# Nanobody against an SCO family protein: working through the CDR swaps one variant at a time

The target is an SCO family protein from Actinomycetes, part of a family best known for handling copper during the assembly of cytochrome c oxidase. No lab test stands behind anything here: the structures, and every effect on binding described below, came out of a structure prediction model.

Target sequence: MSPVRALAATCAAALLLAGCGSGGASSAPAPAPSAEAFHGVEPDPVPERPAFVLRTTSGERYDFQAETRGRPTLLYFGYTNCPDECPTAMADISAALRSTPADLRDQVQVVFVTTDPDRDTPQILREWLDKFSTDYVGLVGTQAEVDLAQRNTGLTPAKKGGDVPTLPGRPNEHVHKPGTAPHTHDRPLGYGVGHANVIFAFDTRDRLPVLYPGGVRPADIAADLPLLAQGDAP

Starting nanobody: QVQLVESGGGLVQAGGSLRLSCAASGIRLAWMDMAWYRQDPGKQRALVARIARDGSTDYDDSVKGRFTISRDNAKNTVHLQMNSLKPEDTAVYYCNAYFGVYGLDYWGQGTQVTVSS

Co-folded model of the target and the binder:
Amino acid sequence: MSPVRALAATCAAALLLAGCGSGGASSAPAPAPSAEAFHGVEPDPVPERPAFVLRTTSGERYDFQAETRGRPTLLYFGYTNCPDECPTAMADISAALRSTPADLRDQVQVVFVTTDPDRDTPQILREWLDKFSTDYVGLVGTQAEVDLAQRNTGLTPAKKGGDVPTLPGRPNEHVHKPGTAPHTHDRPLGYGVGHANVIFAFDTRDRLPVLYPGGVRPADIAADLPLLAQGDAP
Amino acid sequence: QVQLVESGGGLVQAGGSLRLSCAASGIRLAWMDMAWYRQDPGKQRALVARIARDGSTDYDDSVKGRFTISRDNAKNTVHLQMNSLKPEDTAVYYCNAYFGVYGLDYWGQGTQVTVSS
Repeated sequence: MSPVRALAATCAAALLLAGCGSGGASSAPAPAPSAEAFHGVEPDPVPERPAFVLRTTSGERYDFQAETRGRPTLLYFGYTNCPDECPTAMADISAALRSTPADLRDQVQVVFVTTDPDRDTPQILREWLDKFSTDYVGLVGTQAEVDLAQRNTGLTPAKKGGDVPTLPGRPNEHVHKPGTAPHTHDRPLGYGVGHANVIFAFDTRDRLPVLYPGGVRPADIAADLPLLAQGDAP
Repeated sequence: QVQLVESGGGLVQAGGSLRLSCAASGIRLAWMDMAWYRQDPGKQRALVARIARDGSTDYDDSVKGRFTISRDNAKNTVHLQMNSLKPEDTAVYYCNAYFGVYGLDYWGQGTQVTVSS
């Protein structure tokens, strides 16, 4: 009692001075990123893993939410006739996974959904993905099904020969010119598809804590994989 | 939660300068496109200046050569240097961070700039 009361009397005087510390913890200044912050765009509020059903390149029904639930997952919407953005995104994913220890790498699902199902047949998409990995899931469907998958993920659906979809009334991010095909000497149709260049990264709690825009480095993705794998077992 | 907090507004005489700052919390501005908008009473917000993730900039014609947008990704801030101010620059100025391809769009509360004749 006596030592505690003596300290309490001293602490009461110190607490009155330290009371400024409680008052000084009011509105925080701009926070510095934490050591565990993701190396991409962190949506607020944090979205959940989307629901959609497509088919694999082998013709099997693929329920994205059910097939990927509880696993770290990288999802990309693109097309095989994309001259630069899509192969760069897939190469960046591959480089990140190759630099990752096998027990973490083997947990990660990679899913590619075509935005151009008219040209991306199951065989064409499978052969294209095999340039990066035989383990990556390729998804095809009708244009309506692929559009729904994009909407359910939070995107405005990609458009043949159109601009990259953005918020109404905002300056466009520079991508392919509208109505022009990417430069592809070997492609018979010669049109481009305006799609969002974003890798979606889902964690084991079925949330979307981070998006990777164009210009992300493989090291940034790799550094985030342990954070994506954290959480409760499914 | 994402928050954008503007500062540096106030009253200044015509021909003077102000430096607006916007500090972000809950999001890393390095991955965002940033803009300053202005709002006059009874009007919609209008673009003043923007700076993309890659550092490229664009300005409303009325402010070219007088205003400079810049970003400091290490400090998680964006700035608007406003020189040669005119009475018609009087408005509430808003910081905007956006990622348009996914529909992320965040706004500050605004800061008043008043330029006396």

Numbering simply runs along each chain, so it won't match the usual antibody schemes.

The chemical problem is a mixed surface. The middle of the site is greasy, with target residues V41, V198, F200, L208, L211 and P213 close together. Around it are polar and charged neighbors: D44 on one side, R170 and E173 on another. A binder has to bury hydrophobic side chains in the middle without stranding polar groups there, and match charges at the edge.

In the starting model, binder F99 and Y102 (CDR3) covered much of the greasy patch, W31 (CDR1) lay across H39 to V41, P213 and V216, and binder D105 formed a salt bridge with target R170.

## A30→R with R53→H

On this prediction, putting A30→R and R53→H in together would make binding stronger, so both were carried into the parent sequence. A30 sits in CDR1 and had no steady target contact; R30 had none either. R53, in CDR2, had packed against target P213, and H53 let go of it. Elsewhere the pose shifted: R28's side chain gained an H-bond to the backbone of E36, while F99 let go of V198 and V101 picked it up. The contacts at the two swapped positions don't explain the gain, and the pair can't be split.

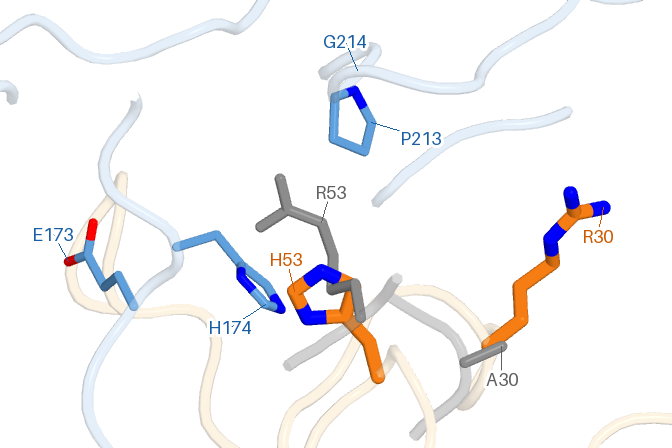
Close-up of R53→H and A30→R with target residues E173, H174, P213 and G214; the old side chain is gray, the new one orange and the target's residues blue. Each close-up shows one of several predicted models, with close polar atoms joined by dashes; some don't hold up in repeat predictions, and the text doesn't count them.

## R50→Q with F99→Y

Mutant R50→Q plus F99→Y: predicted classification, affinity-reducing. The parent sequence stayed as it was. R50 (CDR2) had only grazed target P171, and Q50 lost even that. F99 sat on V41, L211 and P213, and Y99 kept all three. One possible reason is that tyrosine's hydroxyl brought polarity into a greasy pocket, but R50→Q came along too, so the blame can't be assigned.

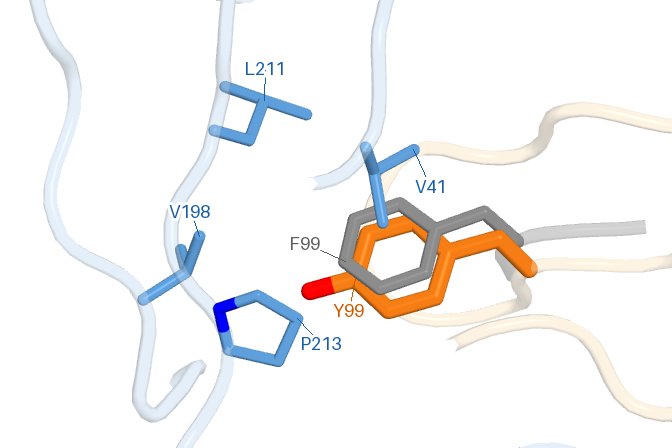
Close-up of F99→Y with target residues V41, V198, L211 and P213.

## Y98→W, Y102→M and D105→L

Consider Y98→W, Y102→M and D105→L, all in CDR3. Relative to the parent sequence, the predicted affinity of this binder for the target was lowered, and none of the three was kept. Y102 had packed on P47, G154, F200, L208 and L211, with its side chain H-bonded to the backbone of T153. M102 lost F200 and that H-bond, though its backbone now paired with G154's. L105 could not replace D105's salt bridge with R170, since leucine has no charge. W98 found no steady contact where Y98 had only brushed L167 and R170. The lost polar and charged contacts probably hurt, in unknown shares.

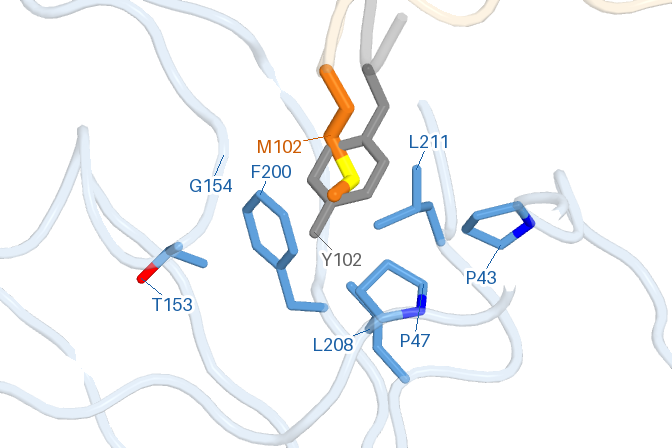
Close-up of Y102→M with target residues P43, P47, T153, G154, F200, L208 and L211.

## D33→N

The thing to know about D33→N is that it was predicted to weaken the interaction with the target, and by a lot. The swap was dropped. D33 (CDR1) had no steady target contact, and N33 only grazed L167. Around it, W31 gained H39, N96 gained an H-bond to R170 and F99 regained V198, while R28 lost its H-bond to the backbone of E36 and V101 lost V198. That is a mixed balance, and it doesn't account for so large a drop.

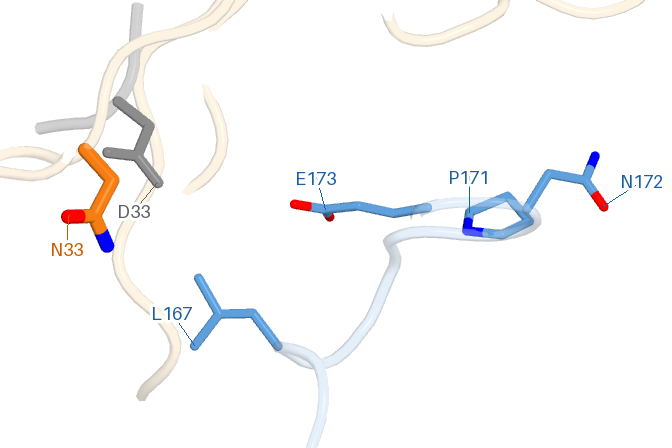
Close-up of D33→N with target residues L167, P171, N172 and E173.

## R50→K, F99→Y and V101→I

When you put R50→K, F99→Y and V101→I into the binder together, predicted affinity for the target fell. The parent sequence was left alone. K50 moved from the edge of P171 onto V175. Y99 again held V41, L211 and P213. V101 (CDR3) had packed on A196 and V198; the larger I101 touched those two, L155 and T166, but all only lightly. Isoleucine's extra bulk may have fit poorly there, though three swaps at once leave that open.

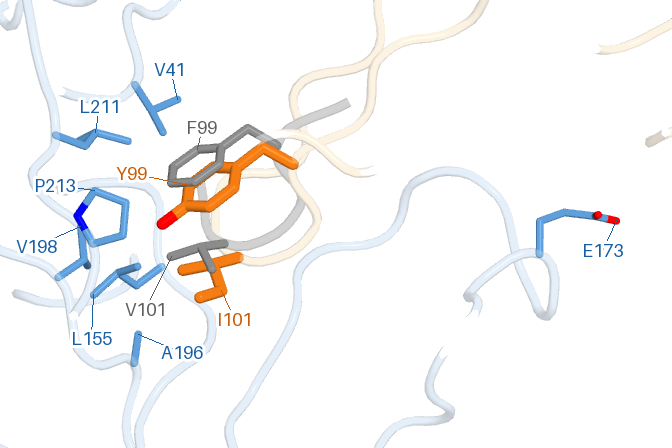
Close-up of V101→I and F99→Y with target residues V41, L155, E173, A196, V198, L211 and P213.

## W31→H, N96→S and V101→G

Within the binder, the combined W31→H, N96→S and V101→G change sharply decreased its predicted affinity for the target. Nothing was carried forward. In the parent, W31 covered G40, V41, P213, G215 and V216, and V101 sat on A196 and V198, while N96 (CDR3) had no steady contact. The model could not place the variant reliably, so there are no new contacts to read. Two hydrophobic side chains were cut down at once, which is a likely cause, but not a proven one.

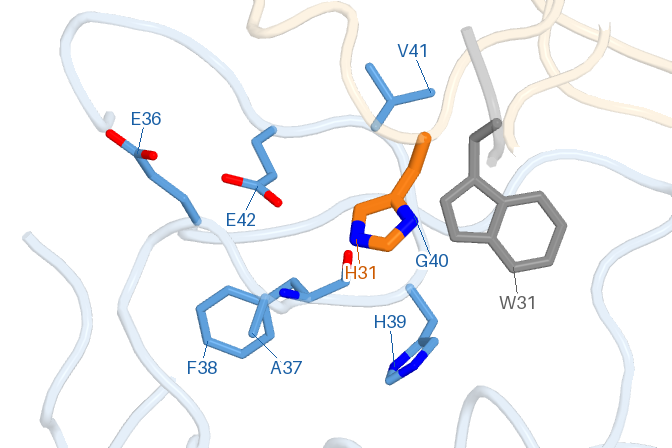
Close-up of W31→H with target residues E36, A37, F38, H39, G40, V41 and E42.

## I27→N with R50→M

On this prediction, I27→N with R50→M would make binding much weaker, and the parent sequence stood. I27 (CDR1) had used its backbone to H-bond with E36. N27 turned to E42 instead, packing on it and H-bonding to its backbone through the side chain. M50 lost R50's faint touch on P171. Meanwhile R28 let go of E36 and V101 let go of A196. The new polar contact evidently didn't make up for the rest, and the two swaps can't be separated.

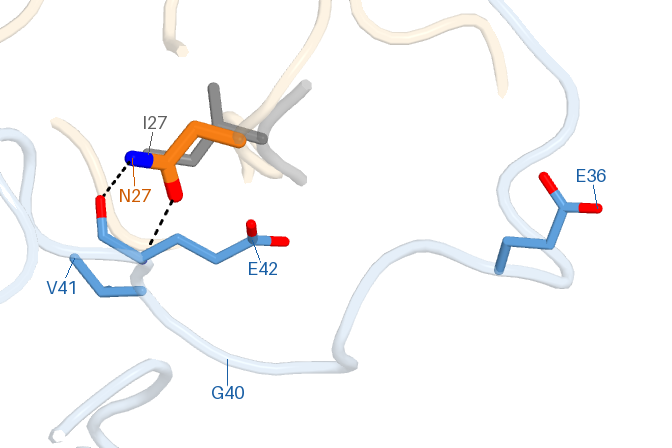
Close-up of I27→N with target residues E36, G40, V41 and E42.

## R50→L with Y98→V

Mutant R50→L plus Y98→V: predicted classification, affinity-neutral. With no gain to keep, the parent sequence was unchanged. R50 had barely reached P171, and Y98 had barely reached L167 and R170. L50 and V98 had no steady contact at all. The likely reading is that little was lost because little was there.

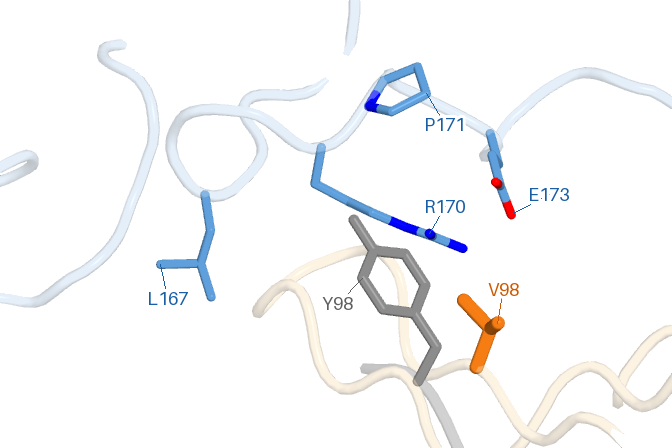
Close-up of Y98→V with target residues L167, R170, P171 and E173.

## G26→P, W31→Y and M32→Y

Consider G26→P, W31→Y and M32→Y, all in CDR1. Relative to the parent sequence, the predicted affinity of this binder for the target was raised, and all three were carried forward. P26's backbone paired with that of S34, where G26 had only brushed the loop. Y31 kept G40, P213 and V216, added H39 and D220, and H-bonded through its side chain to D220 and to the backbone of R217. Y32 packed on V41 and H-bonded to the backbone of E42, where M32 had barely touched V41. V2 lost D44 in the shift. Tyrosine is both aromatic and polar, which plausibly suits this mixed edge, but the credit is shared.

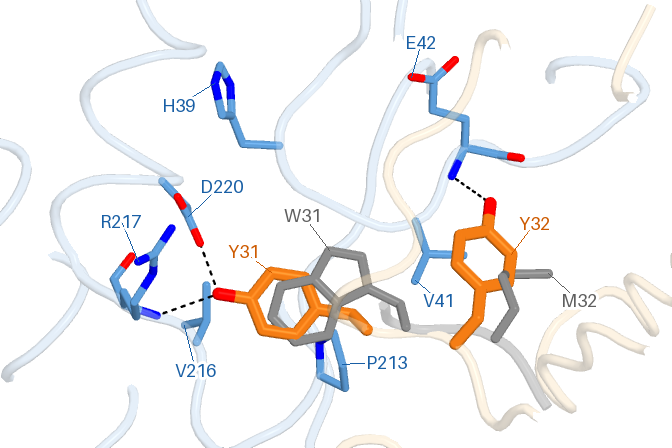
Close-up of W31→Y and M32→Y with target residues H39, V41, E42, P213, V216, R217 and D220.

## R30→S, Y98→D and V101→M

The thing to know about R30→S, Y98→D and V101→M is that together they were predicted to weaken the interaction with the target severely. All three were discarded. In the new parent, R30 packed on R217 despite the like charge and formed a salt bridge with D220; S30 made no steady contact. Y98 had packed on G169 and R170, and D98 only grazed R170. M101 actually reached further than V101, adding G154 and F200 to L155. Losing R30's charge pairing and Y98's aromatic surface likely outweighed that, in unknown proportion.

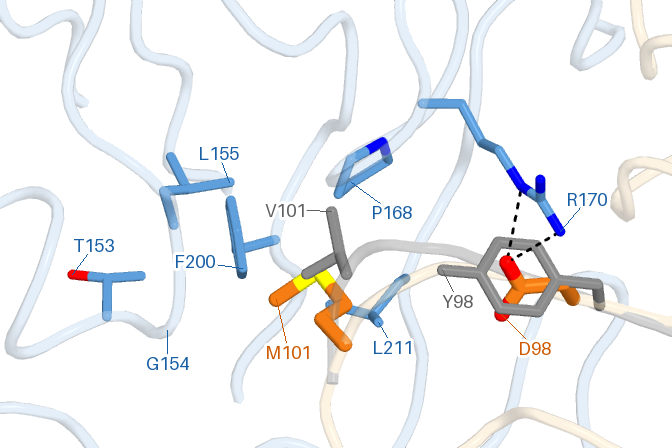
Close-up of V101→M and Y98→D with target residues T153, G154, L155, P168, R170, F200 and L211.

## P26→G

When you put P26→G into the binder, predicted affinity for the target fell, so proline stayed. This variant isolates position 26. G26 lost the backbone pairing with S34, and nearby A23 let go of P31 and R28 let go of P33. H53 gained an H-bond to the backbone of G214. Glycine has no side chain, so the loop from P31 to S34 was probably less well covered.

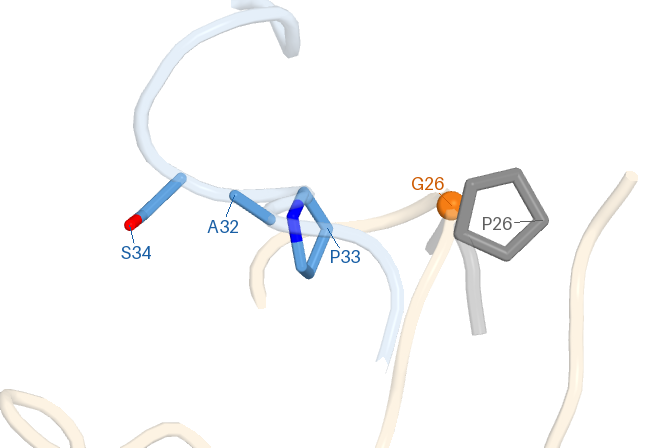
Close-up of P26→G with target residues A32, P33 and S34.

## F99→R

Within the binder, the F99→R change decreased its predicted affinity for the target, and F99 was retained. F99 had packed on V41, L167, L211 and P213; R99 kept only V41 and P213. Y98 also lost G169, and V101 lost L155. A charged side chain in a greasy pocket is the likely problem, and here no other swap muddies the picture.

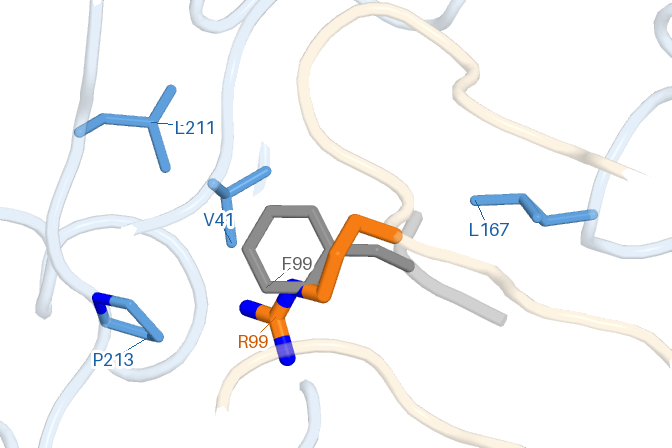
Close-up of F99→R with target residues V41, L167, L211 and P213.

## D58→Q

On this prediction, D58→Q would make binding no different, and the parent sequence kept its aspartate. D58 sits in CDR2 and only brushed target H174. Q58 only brushed V175. With so little contact either way, losing the charge seems to have cost nothing.

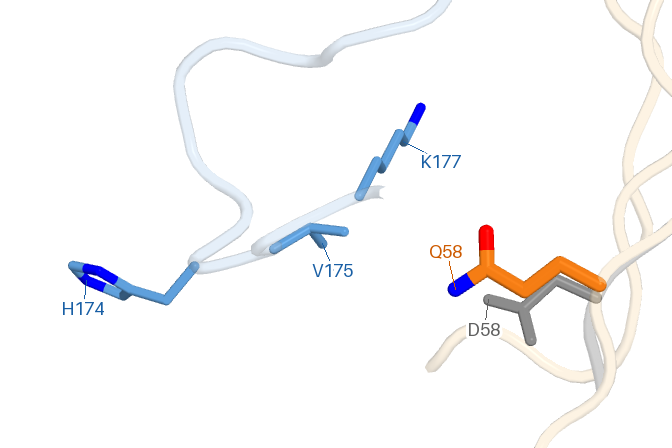
Close-up of D58→Q with target residues H174, V175 and K177.

## Y98→D with Y106→D

Mutant Y98→D plus Y106→D: predicted classification, strongly affinity-reducing. Neither was kept. D98 lost Y98's packing on G169 and R170. Y106 (CDR3) had lightly touched E42 and D44, and D106 touched nothing steadily. F99 gained V198, but R28, R30 and Y31 each lost a contact. Placing an acid near the acidic E42 and D44 probably didn't help, though the two swaps weren't separated.

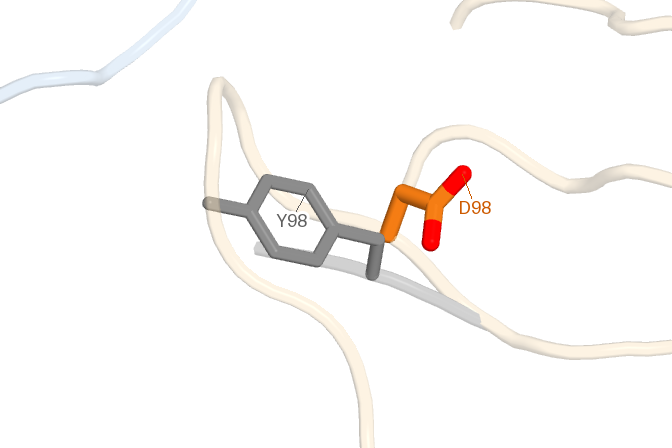
Close-up of Y98→D, with the old binder laid onto the new pose and no target residue close enough to be drawn.

## Y31→H

Consider Y31→H. Relative to the parent sequence, the predicted affinity of this binder for the target was lowered by a wide margin, and tyrosine stayed. H31 held G40 and P213 and picked up V41, but lost H39, V216 and D220, along with both side-chain H-bonds. P26 also lost S34, while V2 regained D44. Histidine is smaller than tyrosine and evidently couldn't span the same surface. As a lone swap, this is good evidence for Y31 in this parent.

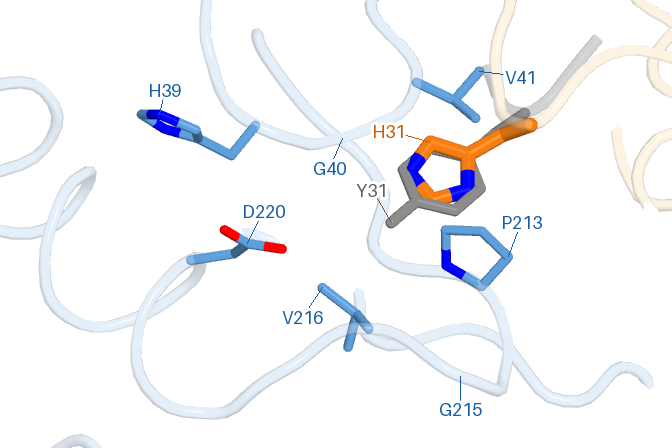
Close-up of Y31→H with target residues H39, G40, V41, P213, G215, V216 and D220.

## D33→N, in the current parent

The thing to know about D33→N in this background is that it was predicted to strengthen the interaction with the target, and it was carried forward. The same swap had looked very poor in the earlier parent, before P26, Y31 and Y32 were in place. N33 grazed P168, and R28 packed on A37, but R28 lost its H-bond to the backbone of F38 and N96 lost R170. Those contacts don't explain the gain. Removing a negative charge can't be the whole story either, since it happened both times; the surrounding sequence seems to matter.

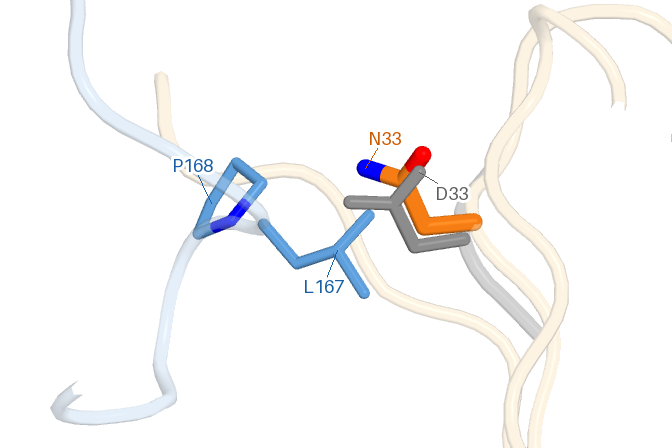
Close-up of D33→N with target residues L167 and P168.

## The final design

The last parent sequence was the best overall. It carries G26→P, A30→R, W31→Y, M32→Y, D33→N and R53→H, its predicted affinity is far stronger than the starting nanobody's, and the model is confident about the interface.

Final design: QVQLVESGGGLVQAGGSLRLSCAASPIRLRYYNMAWYRQDPGKQRALVARIAHDGSTDYDDSVKGRFTISRDNAKNTVHLQMNSLKPEDTAVYYCNAYFGVYGLDYWGQGTQVTVSS

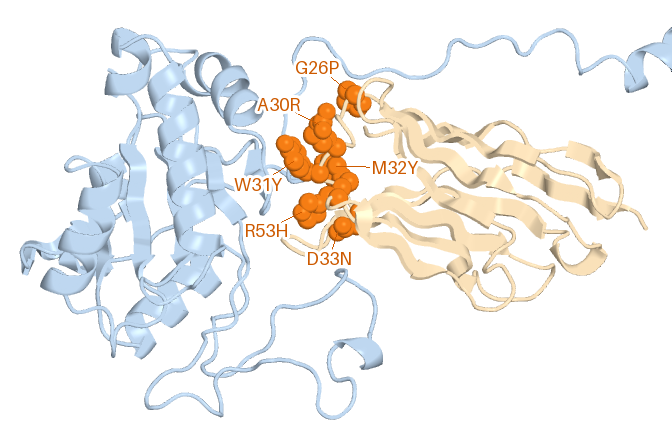
The whole final complex, with the target in pale blue, the binder in pale orange and the side chains that differ from the start as orange spheres.

## What this target wants from a binder

The predictions favor a CDR1 that grips the target's loops and a CDR3 that fills its greasy center. At position 31 they favor tyrosine, which packs from H39 to V216 and H-bonds with D220 and the backbone of R217; histidine alone was much worse there. At 32, tyrosine looks good against V41 and E42, though it arrived with other swaps. Proline at 26 has support from its own reversal.

At 99, the predictions favor a plain hydrophobic aromatic against V41, L211 and P213. Arginine alone was worse, and tyrosine appeared only in losing combinations. Y102 seems worth keeping for its broad packing and its H-bond to the backbone of T153, and V101 for its modest size, but swaps at both were only tried in company. L104 packs on P43 and D44 and was never tested.

At the edge, arginine at 30 sits near both D220 and R217, so its benefit is plausible but unproven. Acid at 98 is best avoided: it featured in two severe losses, each alongside other swaps. Positions 50 and 58 look tolerant, with little contact to lose. As for N33, the predictions favor it only in the later background, a good reason to retest a failed swap once its neighbors have changed.